Student: How does a binder grip a site that mixes greasy leucines and methionines with asparagines and backbone groups needing hydrogen-bond partners? Mine is a nanobody against a DUF922 domain-containing protein from Acidobacteriota, with both chains numbered sequentially.

Target: MRPNHRLPQNSPLKFVFPKITLAKQFARTRIDFSHFLKRRIFQMAITIRATPSTLTWANFTVTANQILDPADGTLVDAYTSFNYNLPNLPPRKVSGRLYFPDPWNISITPKAQVWTSVTQTAALLSHEQWHYDVGIVTGRALVRRLASASGATMGEMLSILNEAVTLHFHTRAGILQKRYDKDTRHGTNAYYQKIWKDRMTQCLANPKADQIGGFWL

Starting nanobody: QVQLVESGGGLAQAGGSLRLSCAASGRTLSTYNMAWFRQPPGKEREFVAAGFSRFDYSYYADSVKGRFTISRDNAKNTVYLQMNSLKPEDTAVYYCAAAGVLSLEFPGNYDYWGQGTQVTVSS

Modelled complex:
Amino acid sequence: MRPNHRLPQNSPLKFVFPKITLAKQFARTRIDFSHFLKRRIFQMAITIRATPSTLTWANFTVTANQILDPADGTLVDAYTSFNYNLPNLPPRKVSGRLYFPDPWNISITPKAQVWTSVTQTAALLSHEQWHYDVGIVTGRALVRRLASASGATMGEMLSILNEAVTLHFHTRAGILQKRYDKDTRHGTNAYYQKIWKDRMTQCLANPKADQIGGFWL
Amino acid sequence: QVQLVESGGGLAQAGGSLRLSCAASGRTLSTYNMAWFRQPPGKEREFVAAGFSRFDYSYYADSVKGRFTISRDNAKNTVYLQMNSLKPEDTAVYYCAAAGVLSLEFPGNYDYWGQGTQVTVSS
Repeated sequence: MRPNHRLPQNSPLKFVFPKITLAKQFARTRIDFSHFLKRRIFQMAITIRATPSTLTWANFTVTANQILDPADGTLVDAYTSFNYNLPNLPPRKVSGRLYFPDPWNISITPKAQVWTSVTQTAALLSHEQWHYDVGIVTGRALVRRLASASGATMGEMLSILNEAVTLHFHTRAGILQKRYDKDTRHGTNAYYQKIWKDRMTQCLANPKADQIGGFWL
Repeated sequence: QVQLVESGGGLAQAGGSLRLSCAASGRTLSTYNMAWFRQPPGKEREFVAAGFSRFDYSYYADSVKGRFTISRDNAKNTVYLQMNSLKPEDTAVYYCAAAGVLSLEFPGNYDYWGQGTQVTVSS
């Protein structure tokens, strides 16, 4: 049995986030061109740092039994997702407005398990790497969103951050994780494994990517 | 290592008040972001409130905003949740949590958890 499916690790929640509708919040954060220009000048200091960028089997906790994939109830040989850490720094205040910290190094780290009875092959590791890479590519989209955002109050900044983290690291990452495992049949469909691997390779090579395979990041 | 112990739960009438306490040991709370979560019967754990070590601000779930107040007393190494205007929907096990990173509403980003204290609000 091959491990195919990932749960977005930082979202135990399936329910509607009461503070946003996607269309409403998306429109608000995109309209301010004067702040967009200022944020582009300073954008370079909000970053995604994956540690590591490439998985090895040393990153995996070995389990005595197969792992239950909570997304579909499937028992899998290996399970990989990501953790994210937002450094505990206050917003910056510039001309009466608040902006996210600069520098701000948001880290992505693996959350990975492998069943003790599984042979730890390069092919299986490559399948698991894709699930981890979701954190990197959705994190880059998150960073671009935060870089163009500002607010008048601390409460507004925290709401913007919570909405952005929910959208990118939980909702969109979860959709990608489920679609990948559906198409690859939990890693047993070599044809779709190659398609999604090639798409992720292209996406990782473009730090400004906002889609992968027709899905939003 | 931080240990968190909640207390102050119990039975309340609708419209009443309770104050939960979360006493910490092992390390001081002054550098930690603190949160309260709750788990209603038969439901998943949900966010209630957060207080931050680096900002003078408190953040609340919409369902409790205006009724609940998170606060801390660094001298007693304790975080509080004052719960006013209680509703039967507030019935849950309440958990205190701590993190050194900015964790907001996301329980997976809290490193330390208390055992929980039961709050029951009768109609």

Tutor: It must cover the grease without stranding the polar groups. All structures and binding changes here are computed, not measured.

Student: The first mutant combines R54L, L104F and E105K. Binder Arg54 hydrogen-bonds to target Asn88's backbone, Leu104 touches target Leu161 and Asn162, and Glu105 hydrogen-bonds to that asparagine. How does binding fare?

Tutor: Predicted binding is impaired. The binder shifts and both hydrogen bonds disappear, which may outweigh Phe104 reaching target Leu158.

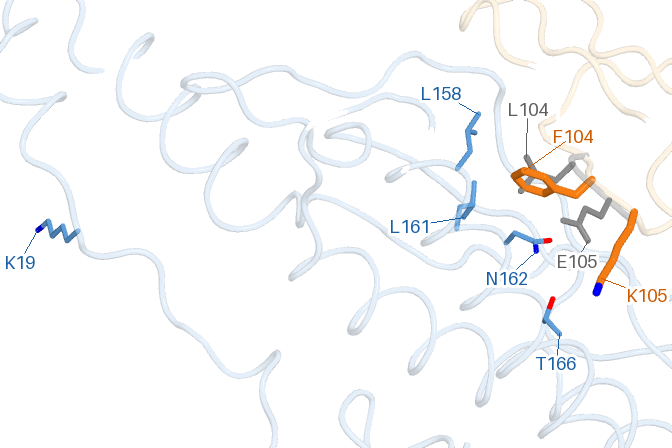
L104F and E105K near target Leu158, Leu161 and Asn162, with old side chains gray, new ones orange and target residues blue. In every panel, a dashed line is a polar contact in that particular model; the text counts only contacts that most of the models share.

Student: How would you categorise D56G? Binder Asp56 has no steady target contact.

Tutor: Strongly affinity-reducing, in the prediction. The pose moves, and binder Ser53 loses its bond to target Asn88. Perhaps glycine loosens CDR2.

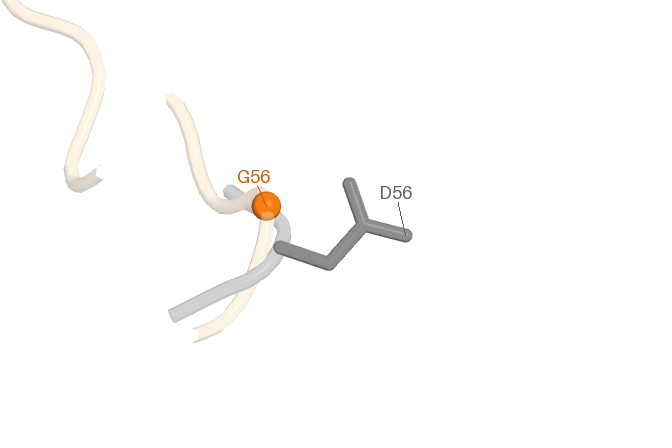
D56G, with no target residue close enough to draw.

Student: Do R54A, F55W and V101K gain affinity? Besides Arg54's bond, binder Phe55 lies against target Pro90, Pro91, Met154 and Leu158, and Val101 against target Asn85.

Tutor: Yes, predicted affinity improves, making this the incumbent. In a shifted pose, Trp55 adds target Met157 and Leu161 and bonds to Asn88's backbone, as arginine did. Binder Gly100 also bonds to that asparagine. Indole offers both bulk and a donor, though no swap earns sole credit.

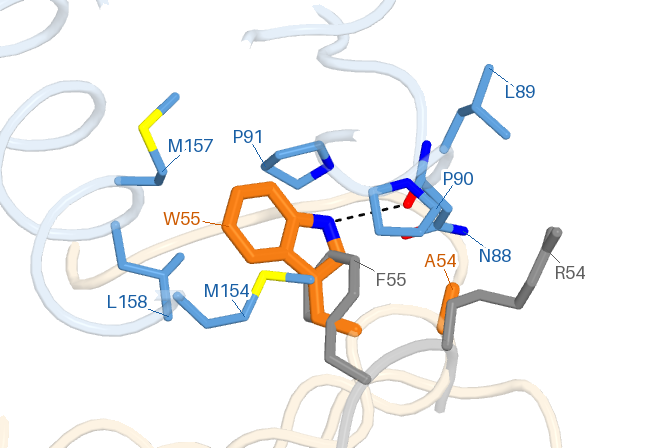
F55W and R54A near target Asn88, Pro90, Met154 and Met157.

Student: Could Y59M with N109Q tighten the hold? Binder Tyr59 touches target Leu158, and Asn109 hydrogen-bonds to target Tyr84.

Tutor: Yes, a tighter hold is predicted, and both carry forward. Flexible Met59 also reaches target Asn162, while the longer Gln109 bonds to Tyr84's backbone. Either could help.

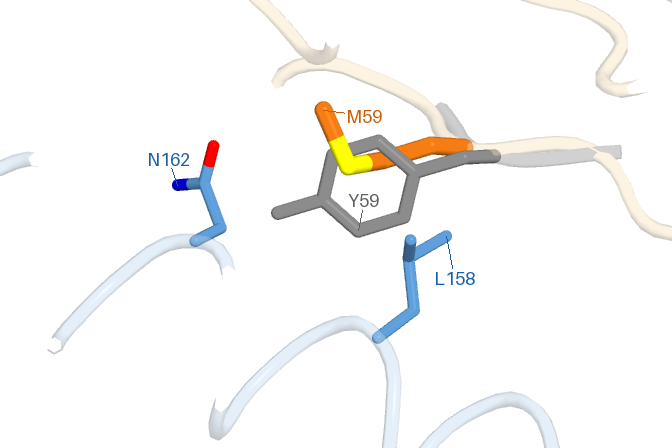
Y59M beside target Leu158 and Asn162.

Student: Do G100N and L104Q beat the incumbent? Binder Gly100's backbone bonds to target Asn88, and Leu104 now rests on target Leu86, Leu161 and Val165.

Tutor: No, modelled binding weakens sharply. Asn100 only grazes the target, and Gln104 leaves Leu86 and Val165. An amide probably suits that greasy patch poorly.

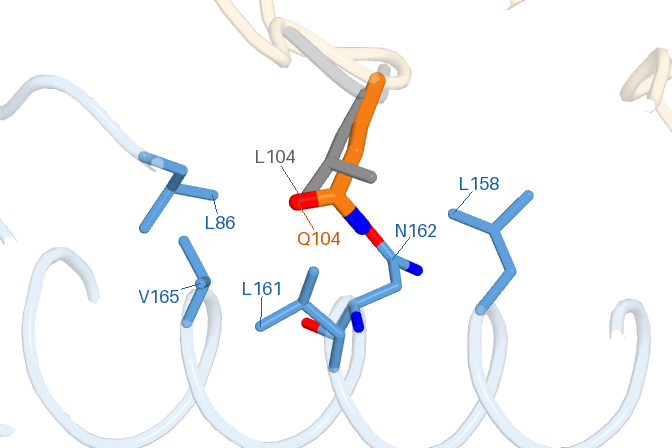
L104Q among target Leu86, Leu161 and Val165.

Student: What is the effect of L102I? Binder Leu102 leans on target Leu86, and its backbone bonds to both Leu86 and Asn88.

Tutor: Neutral: computed binding is essentially unaltered, so leucine stays. Isoleucine keeps the backbone pairing with Leu86 and rests against Asn88, apparently a fair exchange.

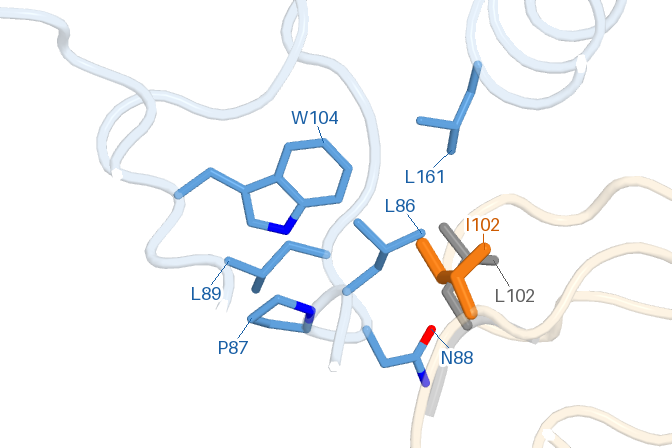
L102I near target Leu86 and Asn88.

Student: What comes of E105P, which removes the binder glutamate bonded to target Asn162?

Tutor: Predicted binding is about unchanged. Proline keeps the contact without the bond, suggesting that glutamate's bond is worth little.

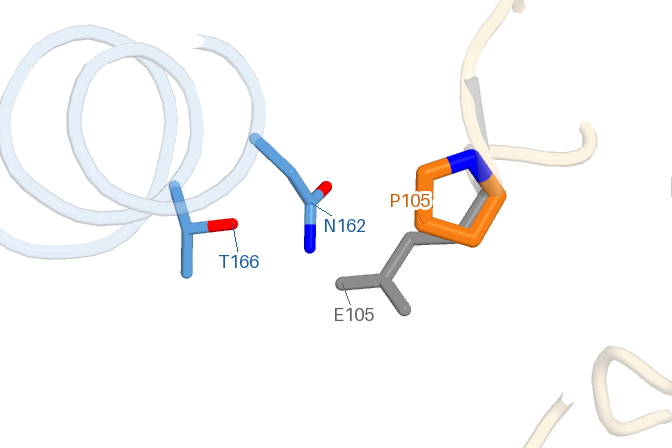
E105P beside target Asn162 and Thr166.

Student: How would you class G100N alone, where the binder backbone meets target Asn88?

Tutor: Affinity-neutral, as modelled. The backbone bond survives, which points to L104Q, alone or in combination, behind the earlier loss.

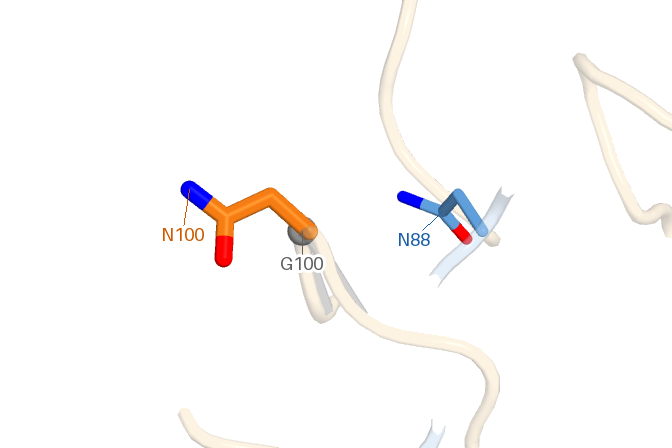
G100N beside target Asn88.

Student: Are F52L, A54I and M59E a gain? Binder Phe52 and Met59 cover target Leu158, and Ala54 touches target Asn88.

Tutor: No, expected affinity falls steeply. The binder shifts, Glu59 finds no steady partner, and several bonds to Asn88 vanish. Charge beside a leucine is one plausible cause among these swaps.

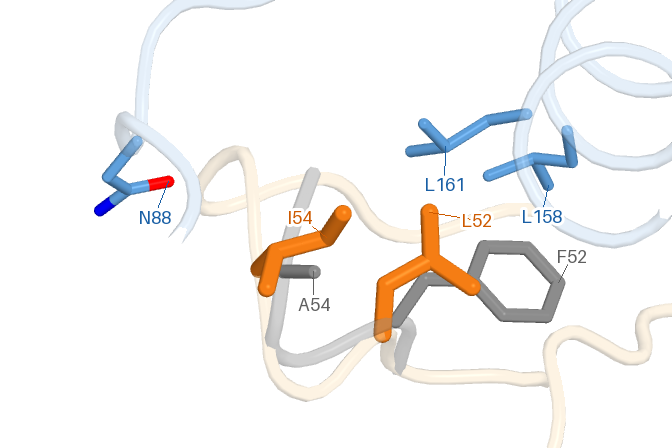
A54I and F52L near target Asn88, Leu158 and Leu161, with the old binder laid onto the new pose.

Student: Could L102S grip harder than the binder leucine lying on target Leu86?

Tutor: No, the predicted hold is much looser. Serine bonds to target Asn88 and Pro87's backbone, but binder Trp55 and Gly100 lose their Asn88 bonds. New polar contacts seemingly cannot replace leucine's bulk.

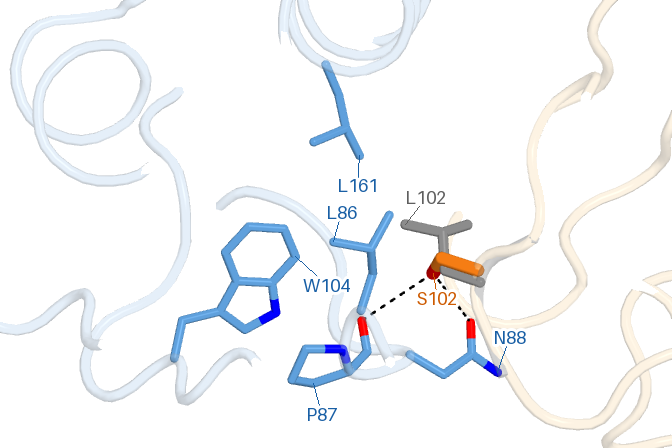
L102S near target Leu86, Pro87 and Asn88.

Student: Does E105T bind more strongly than the incumbent, with its glutamate on target Asn162?

Tutor: Yes, stronger binding is predicted, and it becomes the incumbent. Thr105 bonds to Asn162 through both side chain and backbone, and binder Leu104 touches that residue again. The shorter side chain probably lets the loop settle closer.

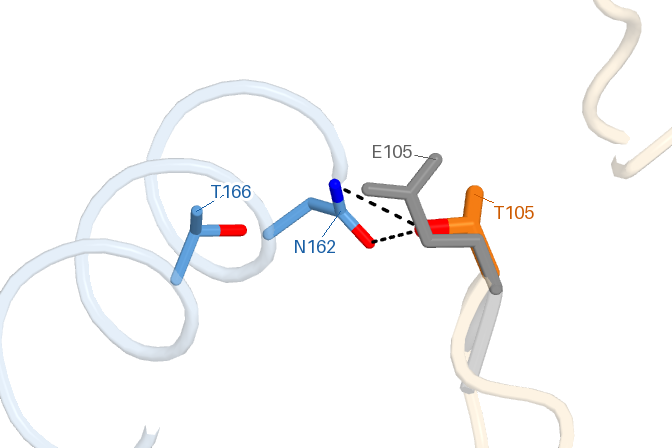
E105T beside target Asn162 and Thr166.

Student: What does G100R do, given the binder glycine's backbone bond to target Asn88?

Tutor: It is neutral in the prediction and is not kept. That bond persists, although binder Leu102's bond to Asn88 goes. The arginine side chain apparently finds no partner.

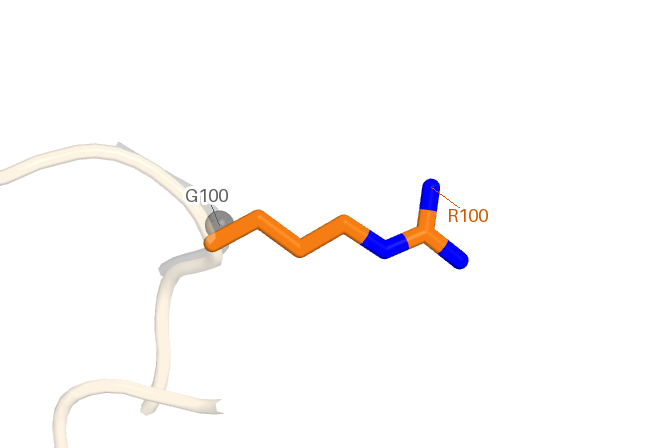
G100R, with no target residue near enough to show.

Student: What follows from L102W, T105S and Q109L? The original binder residues meet target Leu86, Asn162 and Tyr84, respectively.

Tutor: Severely impaired predicted binding. No reliable pose emerges, so crowding by tryptophan is only a guess.

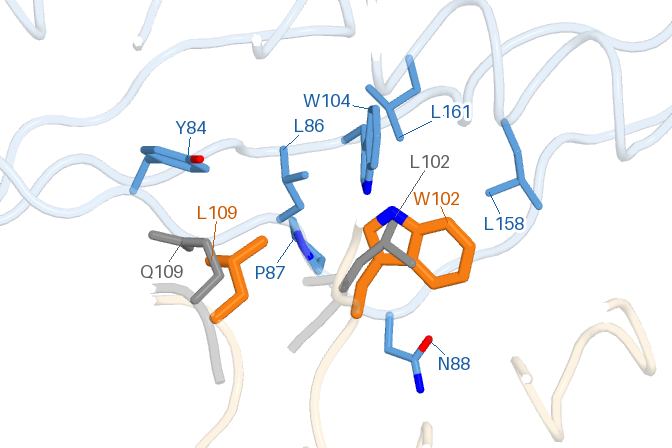
L102W and Q109L with target Tyr84, Leu86 and Asn88.

Student: How does L102S classify with Thr105 present? Binder Leu102 still lies on target Leu86.

Tutor: Affinity-reducing, by prediction. Serine retains the backbone pairing, but binder Trp55 and Gly100 again release target Asn88, and Leu104 leaves target Leu86. Leucine may brace its neighbours.

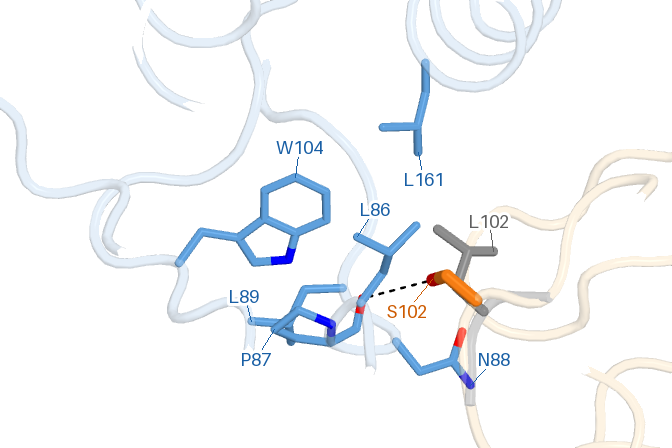
L102S near target Leu86, Pro87 and Leu161.

Student: Do F52Y and L104M raise affinity? Binder Phe52 touches target Leu158, while Leu104 spans target Leu86, Leu161 and Asn162.

Tutor: No, computed affinity drops. Tyr52 keeps its contact, but Met104 trades Leu86 for target Leu158 and Val165, and several Asn88 contacts lapse. Greasiness alone may not suffice, though the swaps cannot be separated.

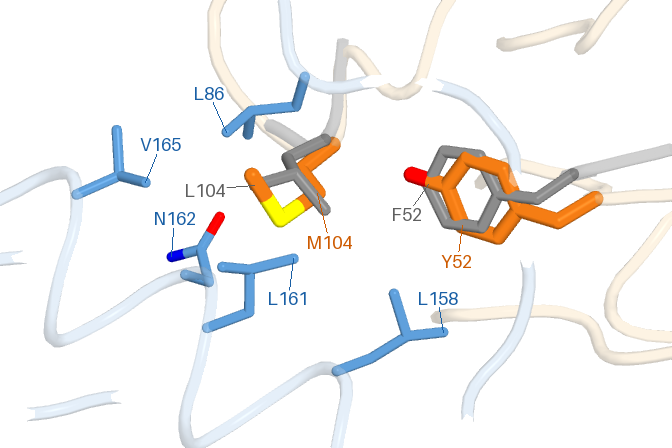
L104M and F52Y near target Leu86, Leu158 and Val165.

Student: Could N33H, L102Y and F106R hold tighter? Binder Asn33 bonds to target Asn88, Leu102 pairs with target Leu86, and Phe106 covers target Asn162, Val165, Thr166 and His170.

Tutor: No, a far looser hold is expected. The pose is too uncertain for contacts to explain why.

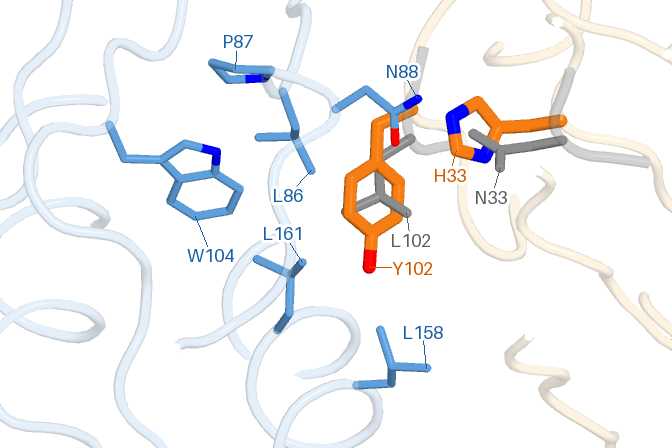
L102Y and N33H with target Leu86, Pro87 and Asn88.

Student: Do A54G, G100N and L104H outdo the incumbent? Binder Ala54 and Gly100 meet target Asn88, and Leu104 sits between target Leu86 and Leu161.

Tutor: No, predicted binding weakens greatly. His104 leaves both leucines, and the grip on Asn88 fades. Like glutamine, histidine may be too polar here.

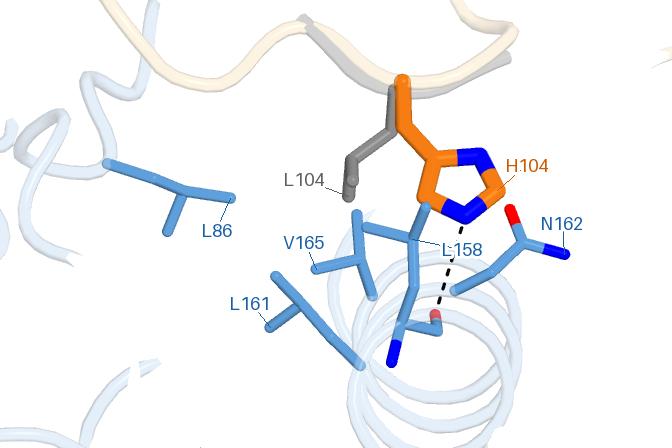
L104H near target Leu86, Leu158 and Leu161.

Student: What is the effect of A54S, W55F and Q109L? Binder Ala54 touches target Asn88, Trp55 bonds to its backbone amid prolines and methionines, and Gln109 touches target Tyr84.

Tutor: Neutral: modelled binding holds level, and the incumbent stays. Phe55 covers less and loses the bond, but binder Ser53 and Ser54 bond to Asn88, possibly compensating. Leu109 still touches Tyr84.

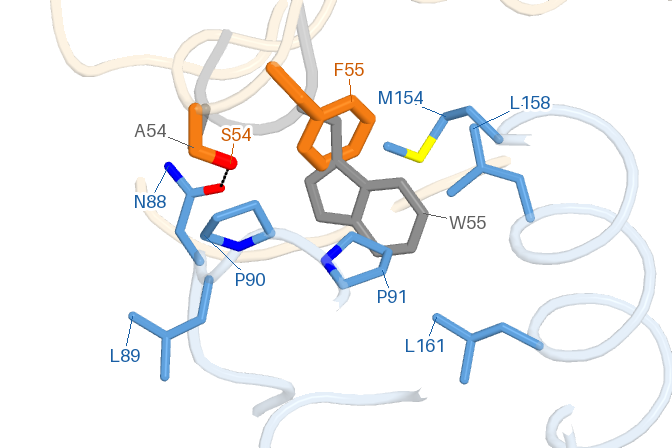
W55F and A54S near target Asn88, Pro90 and Met154.

Student: Which design is best overall?

Tutor: The one carrying R54A, F55W, Y59M, V101K, E105T and N109Q, with a confidently modelled interface and far better predicted binding than the start.

Final nanobody: QVQLVESGGGLAQAGGSLRLSCAASGRTLSTYNMAWFRQPPGKEREFVAAGFSAWDYSMYADSVKGRFTISRDNAKNTVYLQMNSLKPEDTAVYYCAAAGKLSLTFPGQYDYWGQGTQVTVSS

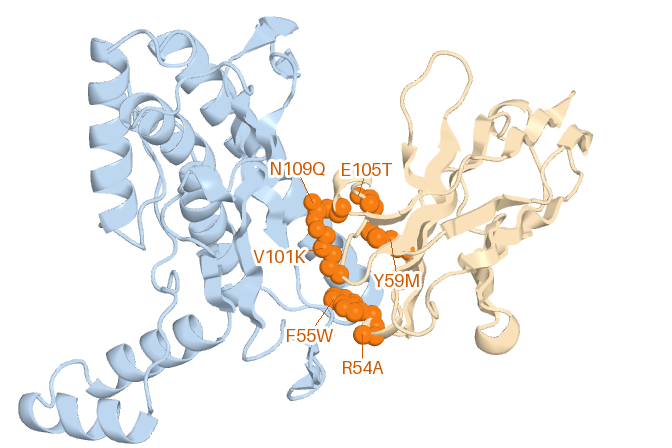
The final complex, with the target pale blue, the binder pale orange and changed side chains as orange spheres.

Student: So what does this target want?

Tutor: The predictions favor an aromatic at binder position 55 against target Pro90, Pro91, Met154 and Leu158, with Phe52, Tyr57 and Met59 also covering Leu158. They favor leucine or isoleucine at binder 102, its backbone paired with target Leu86, and leucine at 104 against target Leu161. Target Asn88 wants hydrogen-bond partners, and target Asn162 suits binder Thr105, with Phe106 packed alongside. Binder position 100 tolerates varied side chains.

Avoid glycine at binder 56 and serine at 102. Be wary of aromatics at 102, polar residues at 104 and charge at 59, though those appear only alongside other swaps.